The site on this ORF6C domain-containing protein, from an Anaerolineales bacterium, poses a mixed chemical problem. Its helices expose nonpolar patches among charges of both signs, and beside them lies a loop that runs from acidic residues into hydrophobic ones. A binder has to cover the greasy surface without burying polar groups unpaired.

Target sequence: MDSIEQRLSPRESVTPDQASQISQAVKTVAIALGKQTQRSEFGAVYGELYRKFGITSYKLMPASRFKESMQFLTEWYRSLTGSDEIPF

Starting antibody Fv: VH: EVQLLESGPELVRLGASVKVSCKASGYNFTDGVMYWVKQSHGKSLEWIGYIVPLIDLISYNQKFKGKATLTVDKSSSTAFMHLNSLTSEDSAVYYCARIGRIRGDGKLKSYWGQGTSVTVSS VL: DIVMTQAAPSVPVTPGESVSISCRSSKSLDSNSYHNSLYWFLQRPGQSPQLLIYRYSNRASGVPDRFSGSGSGTAFTLRISKVEAEDVGVYYCMQKSFFTRTFGGGTKLDVK

Co-folded model of the target and the binder:
């Protein structure tokens, strides 16, 4: 079936480069969180991202919400570290 | 006063390795990001990578993946850069640097080591 | 990867004159994003580099107001009004995009 909805839909997903930026930011937040909890937190951070944005994979993040997703991860990193300087 | 003091000049042989240190003082070492920068003689600056000491997060310039390894020792407030398998292309001055916010005026300022000259000889 | 180009390797100037140094990026930098930024550094002869401008147009602490940054998208300019002898050195732009940084090739300011 030809997916006309994909060509006409505002649901276009993030580019591969943007997906990589999301994934790396998630990992950064997870490392910071894991330093506090003393355990691996990758699944927890991915899970929270997925729940907030209603997605099942970071590659499926709507392109229109890319900046919002990065802001979400930035605020989370800032809350964990107290740092003004965000590495991403 | 924030200071970054790098280790002294290194004369090393082709194929060997070298470890450059950068001792930080005058601020909380785990605040912010530590950058490493290469400058070949008479050439431009190249970003090698950074390390976030608080969480040991590292990002490398793709060109330097496999060549450079960044680490920190929080207890001594020291950052390290290890270069392996040295060639003549690795002869350069290497800087550590940080950018931090000045509390009084709210502006940023950069702090740089004095530079470590690495000379690779046959 | 984002390439930063400073087309002029050297610019001669006489003290008291004004000069502009150009920098271009191979991809647009989004000035409305915390994750994109453009910096300017000066390296005076025999010295370590120092930050002049951050986030396109903000002067670093202690930097005189004769230094100003401007530009957006792919084209950026550092302007130095009323050049002084101490302004001699090499000027570098640097982009930040998320986890990466890239310096331009540098522009030497040759103060006569």
């Amino acid at each position: 079936m030809d997916s006309i909805e994909q060509r006409l839909s505002p649901r276009e997903s993030v580019t591969p480069d943007q997906a990589s930026q999301i994934s790396q930011a998630v990992k950064t937040v997870a490392i910071a969180l894991g330093k506090q909890t003393q355990r691996s937190e990758f699944g927890a951070v991915y899970g929270e991202l997925y729940r907030k944005f209603g997605i099942t994979s970071y590659k499926l993040m709507p392109a229109s919400r890319f900046k919002e997703s990065m802001q979400f991860l930035t605020e989370w990193y800032r809350s964990l570290t107290g740092s003004d300087e965000i590495p991403f | 006063e924030v200071q970054l003091l790098e280790s002294g000049p290194e004369l090393v042989r082709l194929g060997a390795s070298v470890k450059v240190s950068c001792k930080a003082s005058g601020y909380n070492f785990t605040d912010g990001v530590m950058y490493w920068v290469k400058q070949s003689h008479g050439k431009s600056l190249e970003w090698i990578g950074y390390i976030v000491p608080l969480i040991d997060l590292i990002s490398y310039n793709q060109k330097f993946k496999g060549k450079a390894t960044l680490t920190v020792d929080k207890s001594s407030s020291t950052a390290f850069m290890h270069l392996n398998s040295l060639t003549s292309e690795d002869s350069a001055v290497y800087y550590c640097a940080r950018i931090g916010r000045i509390r009084g005026d709210g502006k940023l300022k950069s702090y740089w080591g004095q530079g470590t000259s690495v000379t690779v000889s046959s | 990867d984002i390439v930063m180009t400073q087309a002029a390797p050297s610019v001669p100037v006489t003290p008291g004159e004004s000069v502009s140094i150009s920098c271009r990026s191979s991809k647009s930098l989004d000035s409305n994003s915390y994750h994109n930024s453009l910096y300017w550094f000066l390296q005076r002869p025999g010295q370590s580099p120092q930050l002049l401008i951050y986030r396109y147009s903000n002067r670093a602490s202690g930097v005189p107001d004769r230094f100003s940054g401007s530009g957006s998208g792919t084209a950026f300019t550092l302007r130095i009004s009323k050049v002084e002898a101490e302004d001699v050195g090499v000027y570098y732009c640097m982009q930040k995009s998320f986890f990466t940084r890239t310096f331009g090739g540098g522009t030497k300011l040759d103060v006569k």

All structures and binding outcomes here come from computation, and none is measured. Binder residues are marked HC (heavy chain) or LC (light chain) and numbered sequentially along each chain; unmarked residues belong to the target.

At the start, HC CDR2 lies against the helix bearing Thr28 and Lys35, LC CDR1 and CDR3 meet around Met70, and both chains hold the tail that ends in Phe88. Each design is made from, and compared with, the best so far, called the working design.

The first design is HC Leu54→Val + HC Ile55→Val. The leucine rests on Thr81, and the isoleucine on Ile31, Ala32, Lys35 and Tyr77. The short version: likely much worse binding. The model finds no reliable placement for this variant, so its contacts cannot be read, though two shorter side chains may leave the helical patch underfilled.

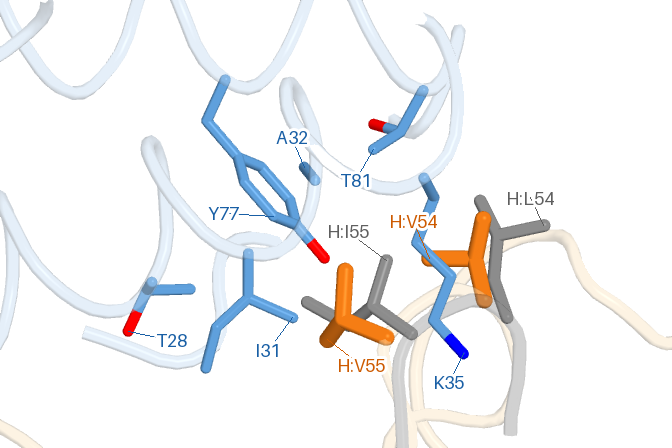
HC Leu54→Val + HC Ile55→Val near Ile31, Ala32, Lys35, Tyr77 and Thr81, with old side chains gray, new ones orange and target residues blue. These views use one predicted model apiece and draw its polar contacts as dashes; a bond that most other predictions lack is treated as absent in the text.

LC Phe98→Ile replaces a CDR3 ring that touches Gln21, Phe66 and Met70. Of the two, the working design is the better predicted binder. Isoleucine keeps Gln21 and meets Phe88 but misses Phe66 and Met70, which suggests that a short, branched side chain lacks the reach for that nonpolar pair.

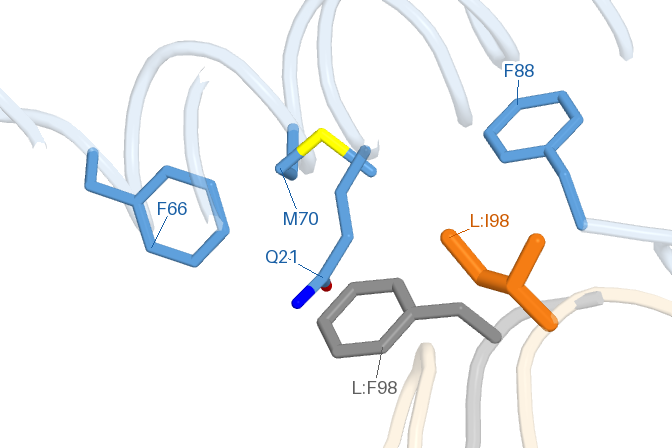
LC Phe98→Ile among Gln21, Phe66, Met70 and Phe88.

HC Tyr35→Ile changes a CDR1 residue that hydrogen-bonds to Glu85. According to the prediction, the variant binds far worse than the working design. No dependable complex emerges to show why. This position usually lies near the junction of the two variable domains, so losing the ring may matter as much as losing the hydroxyl.

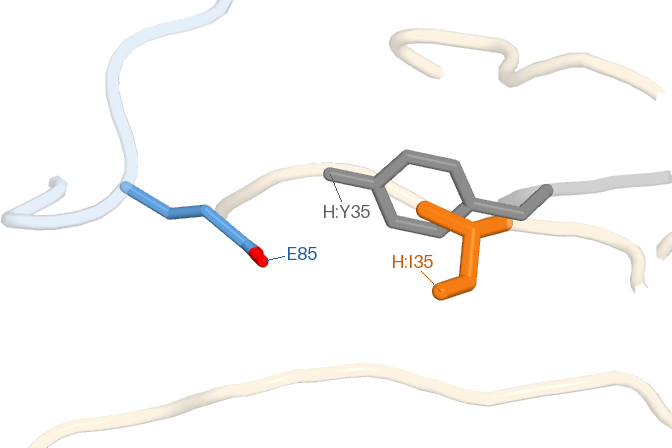
HC Tyr35→Ile beside Glu85.

In HC Val33→Asn + HC Ile55→Val, the original valine lies against Glu85 and bonds to it through the backbone, while the isoleucine covers the patch around Ile31. In brief, binding is likely far weaker. Asparagine only grazes Glu85 and Pro87, and HC Val55 keeps Ile31 and Ala32 but trades Lys35 and Tyr77 for Thr28. Looser packing at either position could be responsible.

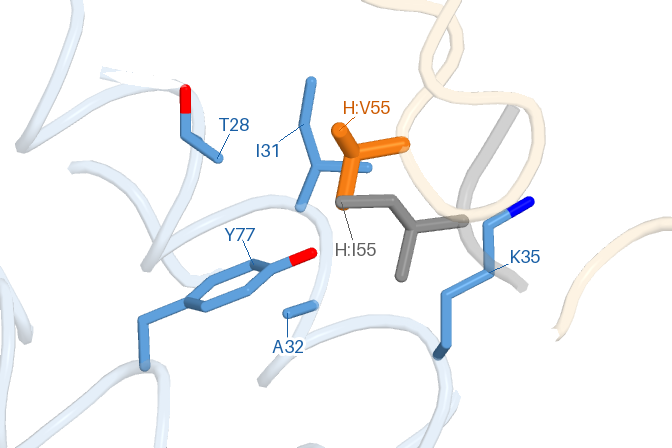
HC Ile55→Val with Thr28, Ile31, Ala32, Lys35 and Tyr77.

HC Leu108→Trp enlarges a CDR3 residue that has no lasting contact with the target. Between the working design and this variant, the prediction favors the variant, and the change is carried forward. Tryptophan makes no stable contact either, but HC Arg103 now touches Gly82 and bonds to its backbone, and HC Val33 meets Pro87. The larger ring may act indirectly by reshaping its loop. The bond from HC Tyr35 to Glu85 disappears, so that bond alone seems dispensable.

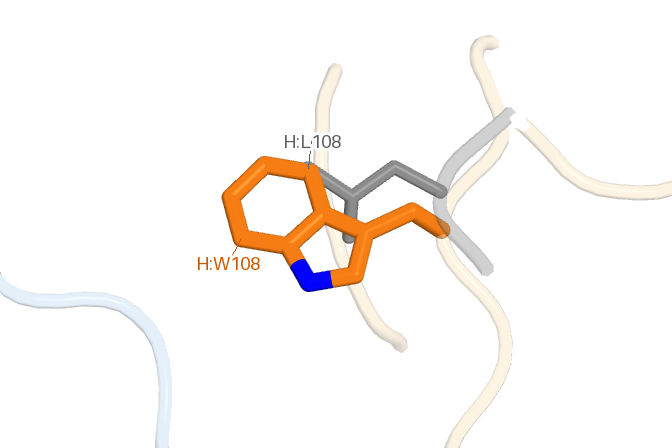
HC Leu108→Trp, with no target residue near enough to draw.

LC His35→Phe alters a CDR1 residue that sits against Met70 and Phe88 and hydrogen-bonds to Thr74 and the Phe88 backbone. The model has the variant binding worse than the working design. Phenylalanine touches Met70 and Thr74 but forms neither bond, and the salt bridge from LC Asp30 to Lys67 is also lost. The spot appears to need a ring with polar atoms.

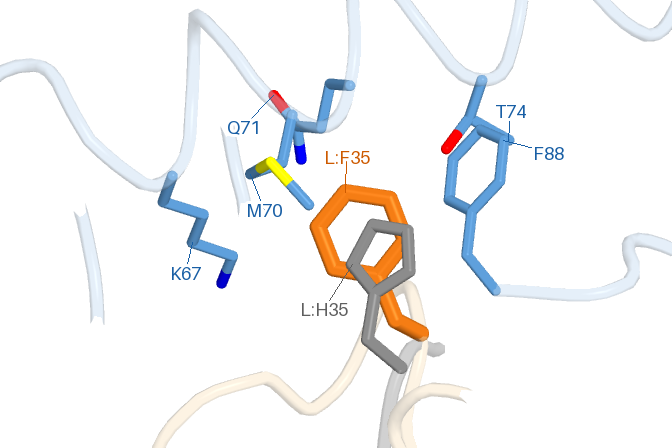
LC His35→Phe near Lys67, Met70, Thr74 and Phe88.

LC Phe99→Tyr adds a hydroxyl to a CDR3 ring lying against Gln24 and Phe88. The upshot: much worse predicted binding. Tyrosine keeps both contacts, adds Pro87 and bonds to the Ala25 backbone, while HC Val33 loses Pro87. The contacts do not explain so large a drop; crowding or the cost of stripping water from the hydroxyl may contribute.

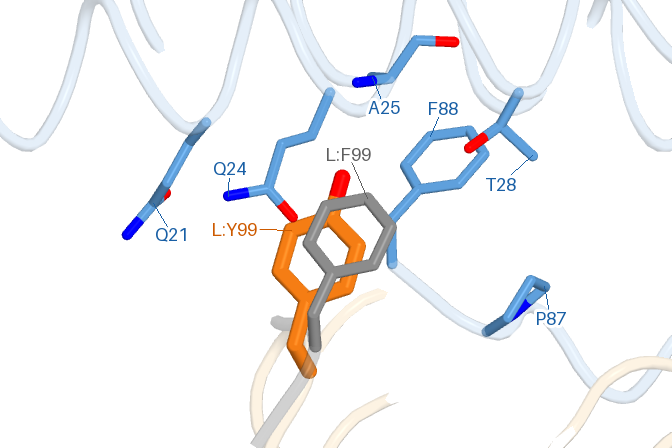
LC Phe99→Tyr among Gln24, Ala25, Pro87 and Phe88.

HC Gly100→Ala + LC Phe99→Leu changes that same ring along with a CDR3 glycine that brushes Glu85. Of the two designs, the working one is expected to bind far better. Leucine still meets Gln24 and Phe88, and alanine holds no contact, while HC Arg103 leaves Gly82 and LC Phe98 leaves Phe66. Either the added methyl or the missing ring could unsettle the loops.

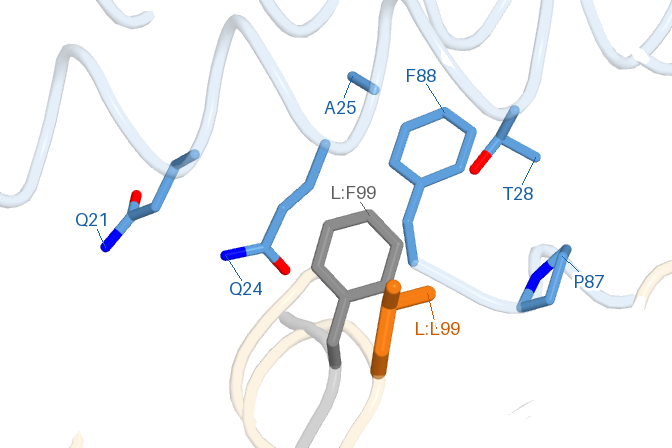
LC Phe99→Leu with Gln24, Ala25, Pro87 and Phe88.

HC Ile55→Phe + HC Arg101→His replaces an isoleucine now touching Ile31, Ala32 and Tyr77 and a CDR3 arginine lying against Asp84. By the prediction, this variant binds far worse than the working design. Phenylalanine retains only Ile31, histidine hardly reaches Asp84 or Glu85, and HC Asp56 loses its salt bridge to Lys35. The bulky ring may displace CDR2, and a mostly neutral histidine may suit the acidic tail less well, but the effects cannot be separated.

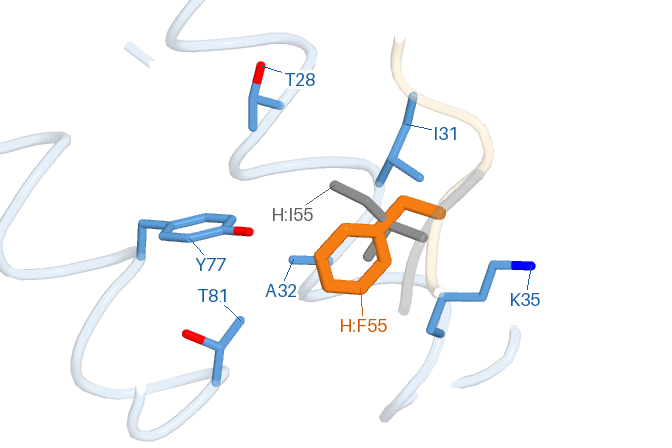
HC Ile55→Phe near Ile31, Ala32, Lys35, Tyr77 and Thr81.

HC Ile58→Val + LC Tyr34→Glu changes residues in HC CDR2 and LC CDR1, neither of which now touches the target consistently. The short version: likely better binding, so both join the working design. Glutamate forms a salt bridge with Arg78 and rests on Ile86, while valine stays uninvolved. Elsewhere, LC Lys27 pairs with Asp17 and LC Lys96 settles against Phe88. The new charge pairs are a plausible cause, although neither change is tested alone.

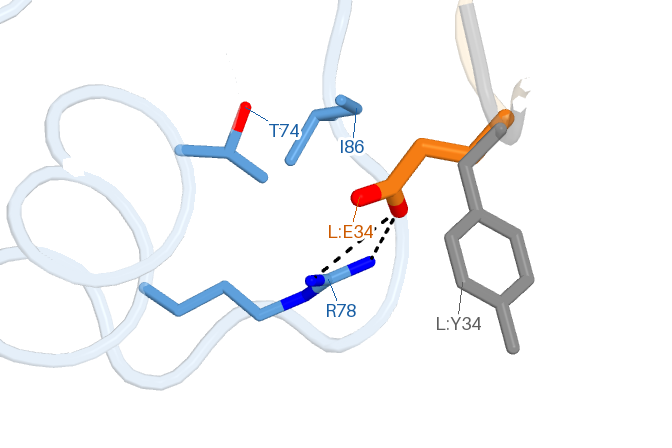
LC Tyr34→Glu with Thr74, Arg78 and Ile86.

HC Val33→Leu lengthens a CDR1 side chain resting on Pro87. Of the working design and the variant, neither is the better predicted binder, and valine stays. Leucine touches both Glu85 and Pro87, but LC Lys96 loses its bond to Ile86 and its packing against Phe88. The gain and losses may cancel.

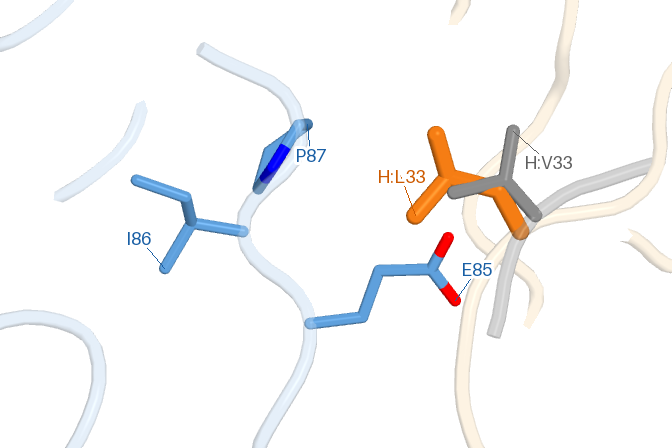
HC Val33→Leu beside Glu85, Ile86 and Pro87.

LC Ser97→Tyr replaces a small CDR3 residue with no persistent target contact. According to the model, the variant binds better, and it becomes the working design. Tyrosine lies against Asp17 and hydrogen-bonds to it, while LC His35 adds packing with Thr74. The longer side chain probably spans a gap that serine cannot, bringing a donor to the carboxylate.

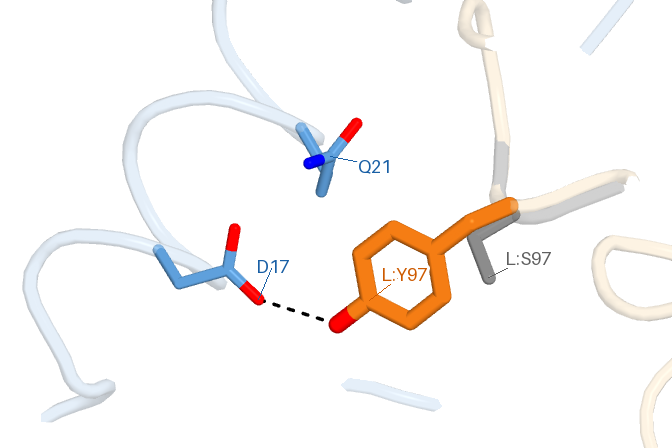
LC Ser97→Tyr near Asp17 and Gln21.

LC Lys96→Leu swaps a CDR3 lysine that bonds to the backbones of Ile86 and Phe88 and leans on the latter. In short: likely no change, and lysine is kept. Leucine makes no regular contact, though LC Phe99 gains Thr28. The lysine's bonds may do little more than repay the cost of taking its charge out of water.

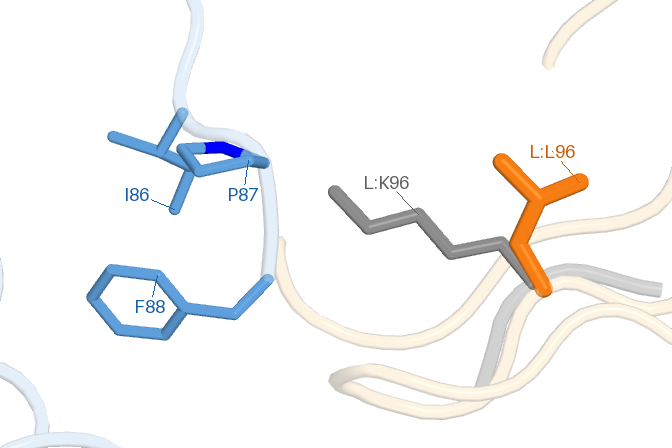
LC Lys96→Leu alongside Ile86, Pro87 and Phe88.

LC Phe98→Tyr puts a hydroxyl on the ring that covers Gln21, Phe66 and Met70. Between this variant and the working design, the prediction favors neither, so phenylalanine remains. Tyrosine preserves all three contacts. Set beside the isoleucine result, this points to the aromatic ring as the useful feature.

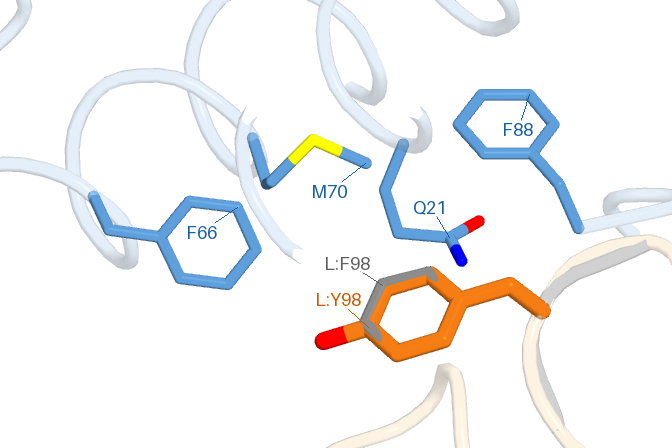
LC Phe98→Tyr among Gln21, Phe66, Met70 and Phe88.

LC Lys96→Arg + LC Phe98→Gln changes both the lysine on the tail's backbone and the ring on Gln21, Phe66 and Met70. The variant is computed to bind far worse than the working design. Arginine keeps both backbone bonds but no longer packs against Phe88. Glutamine stays on Gln21 and bonds to Gln24, leaving Phe66 and Met70. Uncovering that pair is the likelier cause, as with isoleucine, though arginine may contribute.

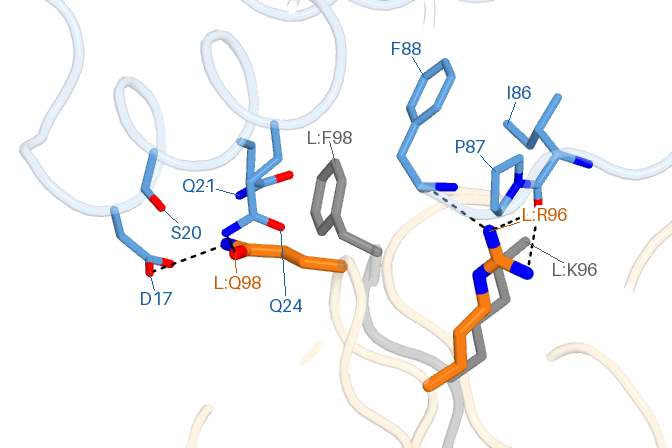
LC Lys96→Arg + LC Phe98→Gln with Gln21, Gln24, Ile86 and Phe88.

HC Ile55→Leu moves the branch point of a side chain currently on Ile31, Ala32 and Lys35. The upshot: about the same predicted binding, and isoleucine is retained. Leucine touches Ala32 and Tyr77, suggesting that an equally sized aliphatic group can cover the patch in another way.

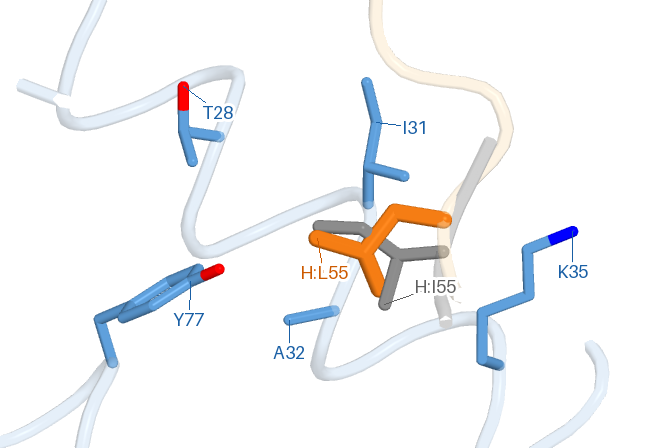
HC Ile55→Leu near Ile31, Ala32, Lys35 and Tyr77.

HC Val33→Thr + HC Leu57→Tyr replaces residues resting on Pro87 and Thr28, respectively. Of the two designs, neither is expected to bind better, and the working design stands. Threonine only skims Pro87, while tyrosine covers Lys27 as well as Thr28; LC Phe99 gains Thr28 and HC Ile55 loses Lys35. Extra contact on the helix may offset a looser hold on the tail.

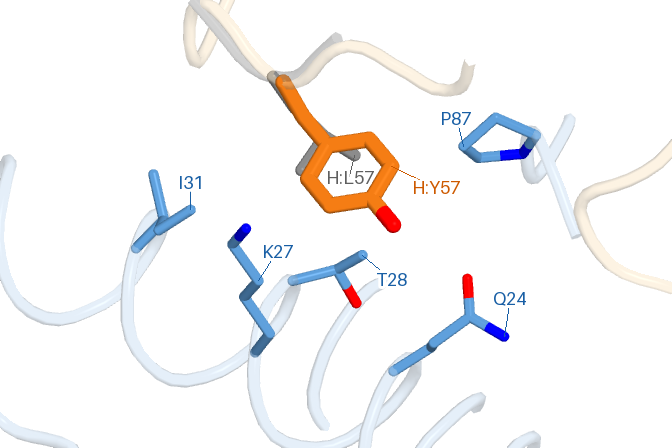
HC Leu57→Tyr with Gln24, Lys27, Thr28, Ile31 and Pro87.

The best design overall carries HC Ile58→Val + HC Leu108→Trp + LC Tyr34→Glu + LC Ser97→Tyr. It is predicted to bind far better than the start, with a confidently modelled interface.

Its sequence: VH: EVQLLESGPELVRLGASVKVSCKASGYNFTDGVMYWVKQSHGKSLEWIGYIVPLIDLVSYNQKFKGKATLTVDKSSSTAFMHLNSLTSEDSAVYYCARIGRIRGDGKWKSYWGQGTSVTVSS VL: DIVMTQAAPSVPVTPGESVSISCRSSKSLDSNSEHNSLYWFLQRPGQSPQLLIYRYSNRASGVPDRFSGSGSGTAFTLRISKVEAEDVGVYYCMQKYFFTRTFGGGTKLDVK

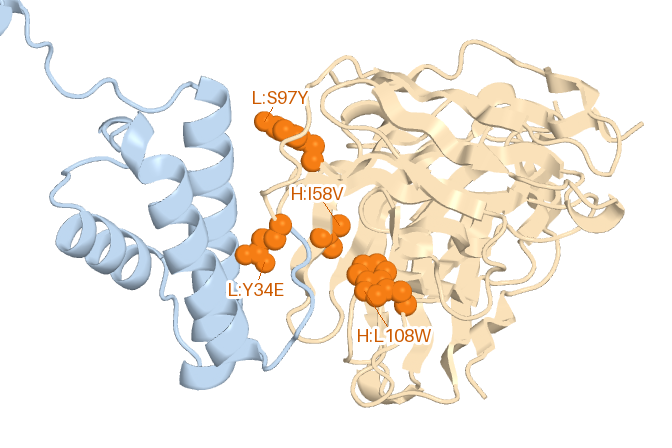
The whole final complex, with the target pale blue, the binder pale orange and side chains that differ from the start as orange spheres.

For this target, the predictions favor a core of light-chain rings: phenylalanine or tyrosine at LC 98 over Phe66 and Met70, phenylalanine at LC 99 against Gln24 and Phe88, and histidine at LC 35 to bond with Thr74 and the tail's backbone. On the heavy chain they favor isoleucine or leucine at HC 55, tyrosine at HC 35, and tryptophan at HC 108, which seems to work indirectly. Around that core they favor polar partners for the target's charges: tyrosine at LC 97 for Asp17 and, tested only alongside HC Val58, glutamate at LC 34 for Arg78. HC 33 and LC 96 each accept leucine with little predicted effect.

The predictions argue against isoleucine at LC 98 or HC 35, tyrosine at LC 99 and phenylalanine at LC 35. Smaller or bulkier residues at HC 55 also fare badly, though always in the company of a second change. An extra hydrogen bond does not by itself improve predicted binding, and the favored designs add contacts while leaving the central rings in place.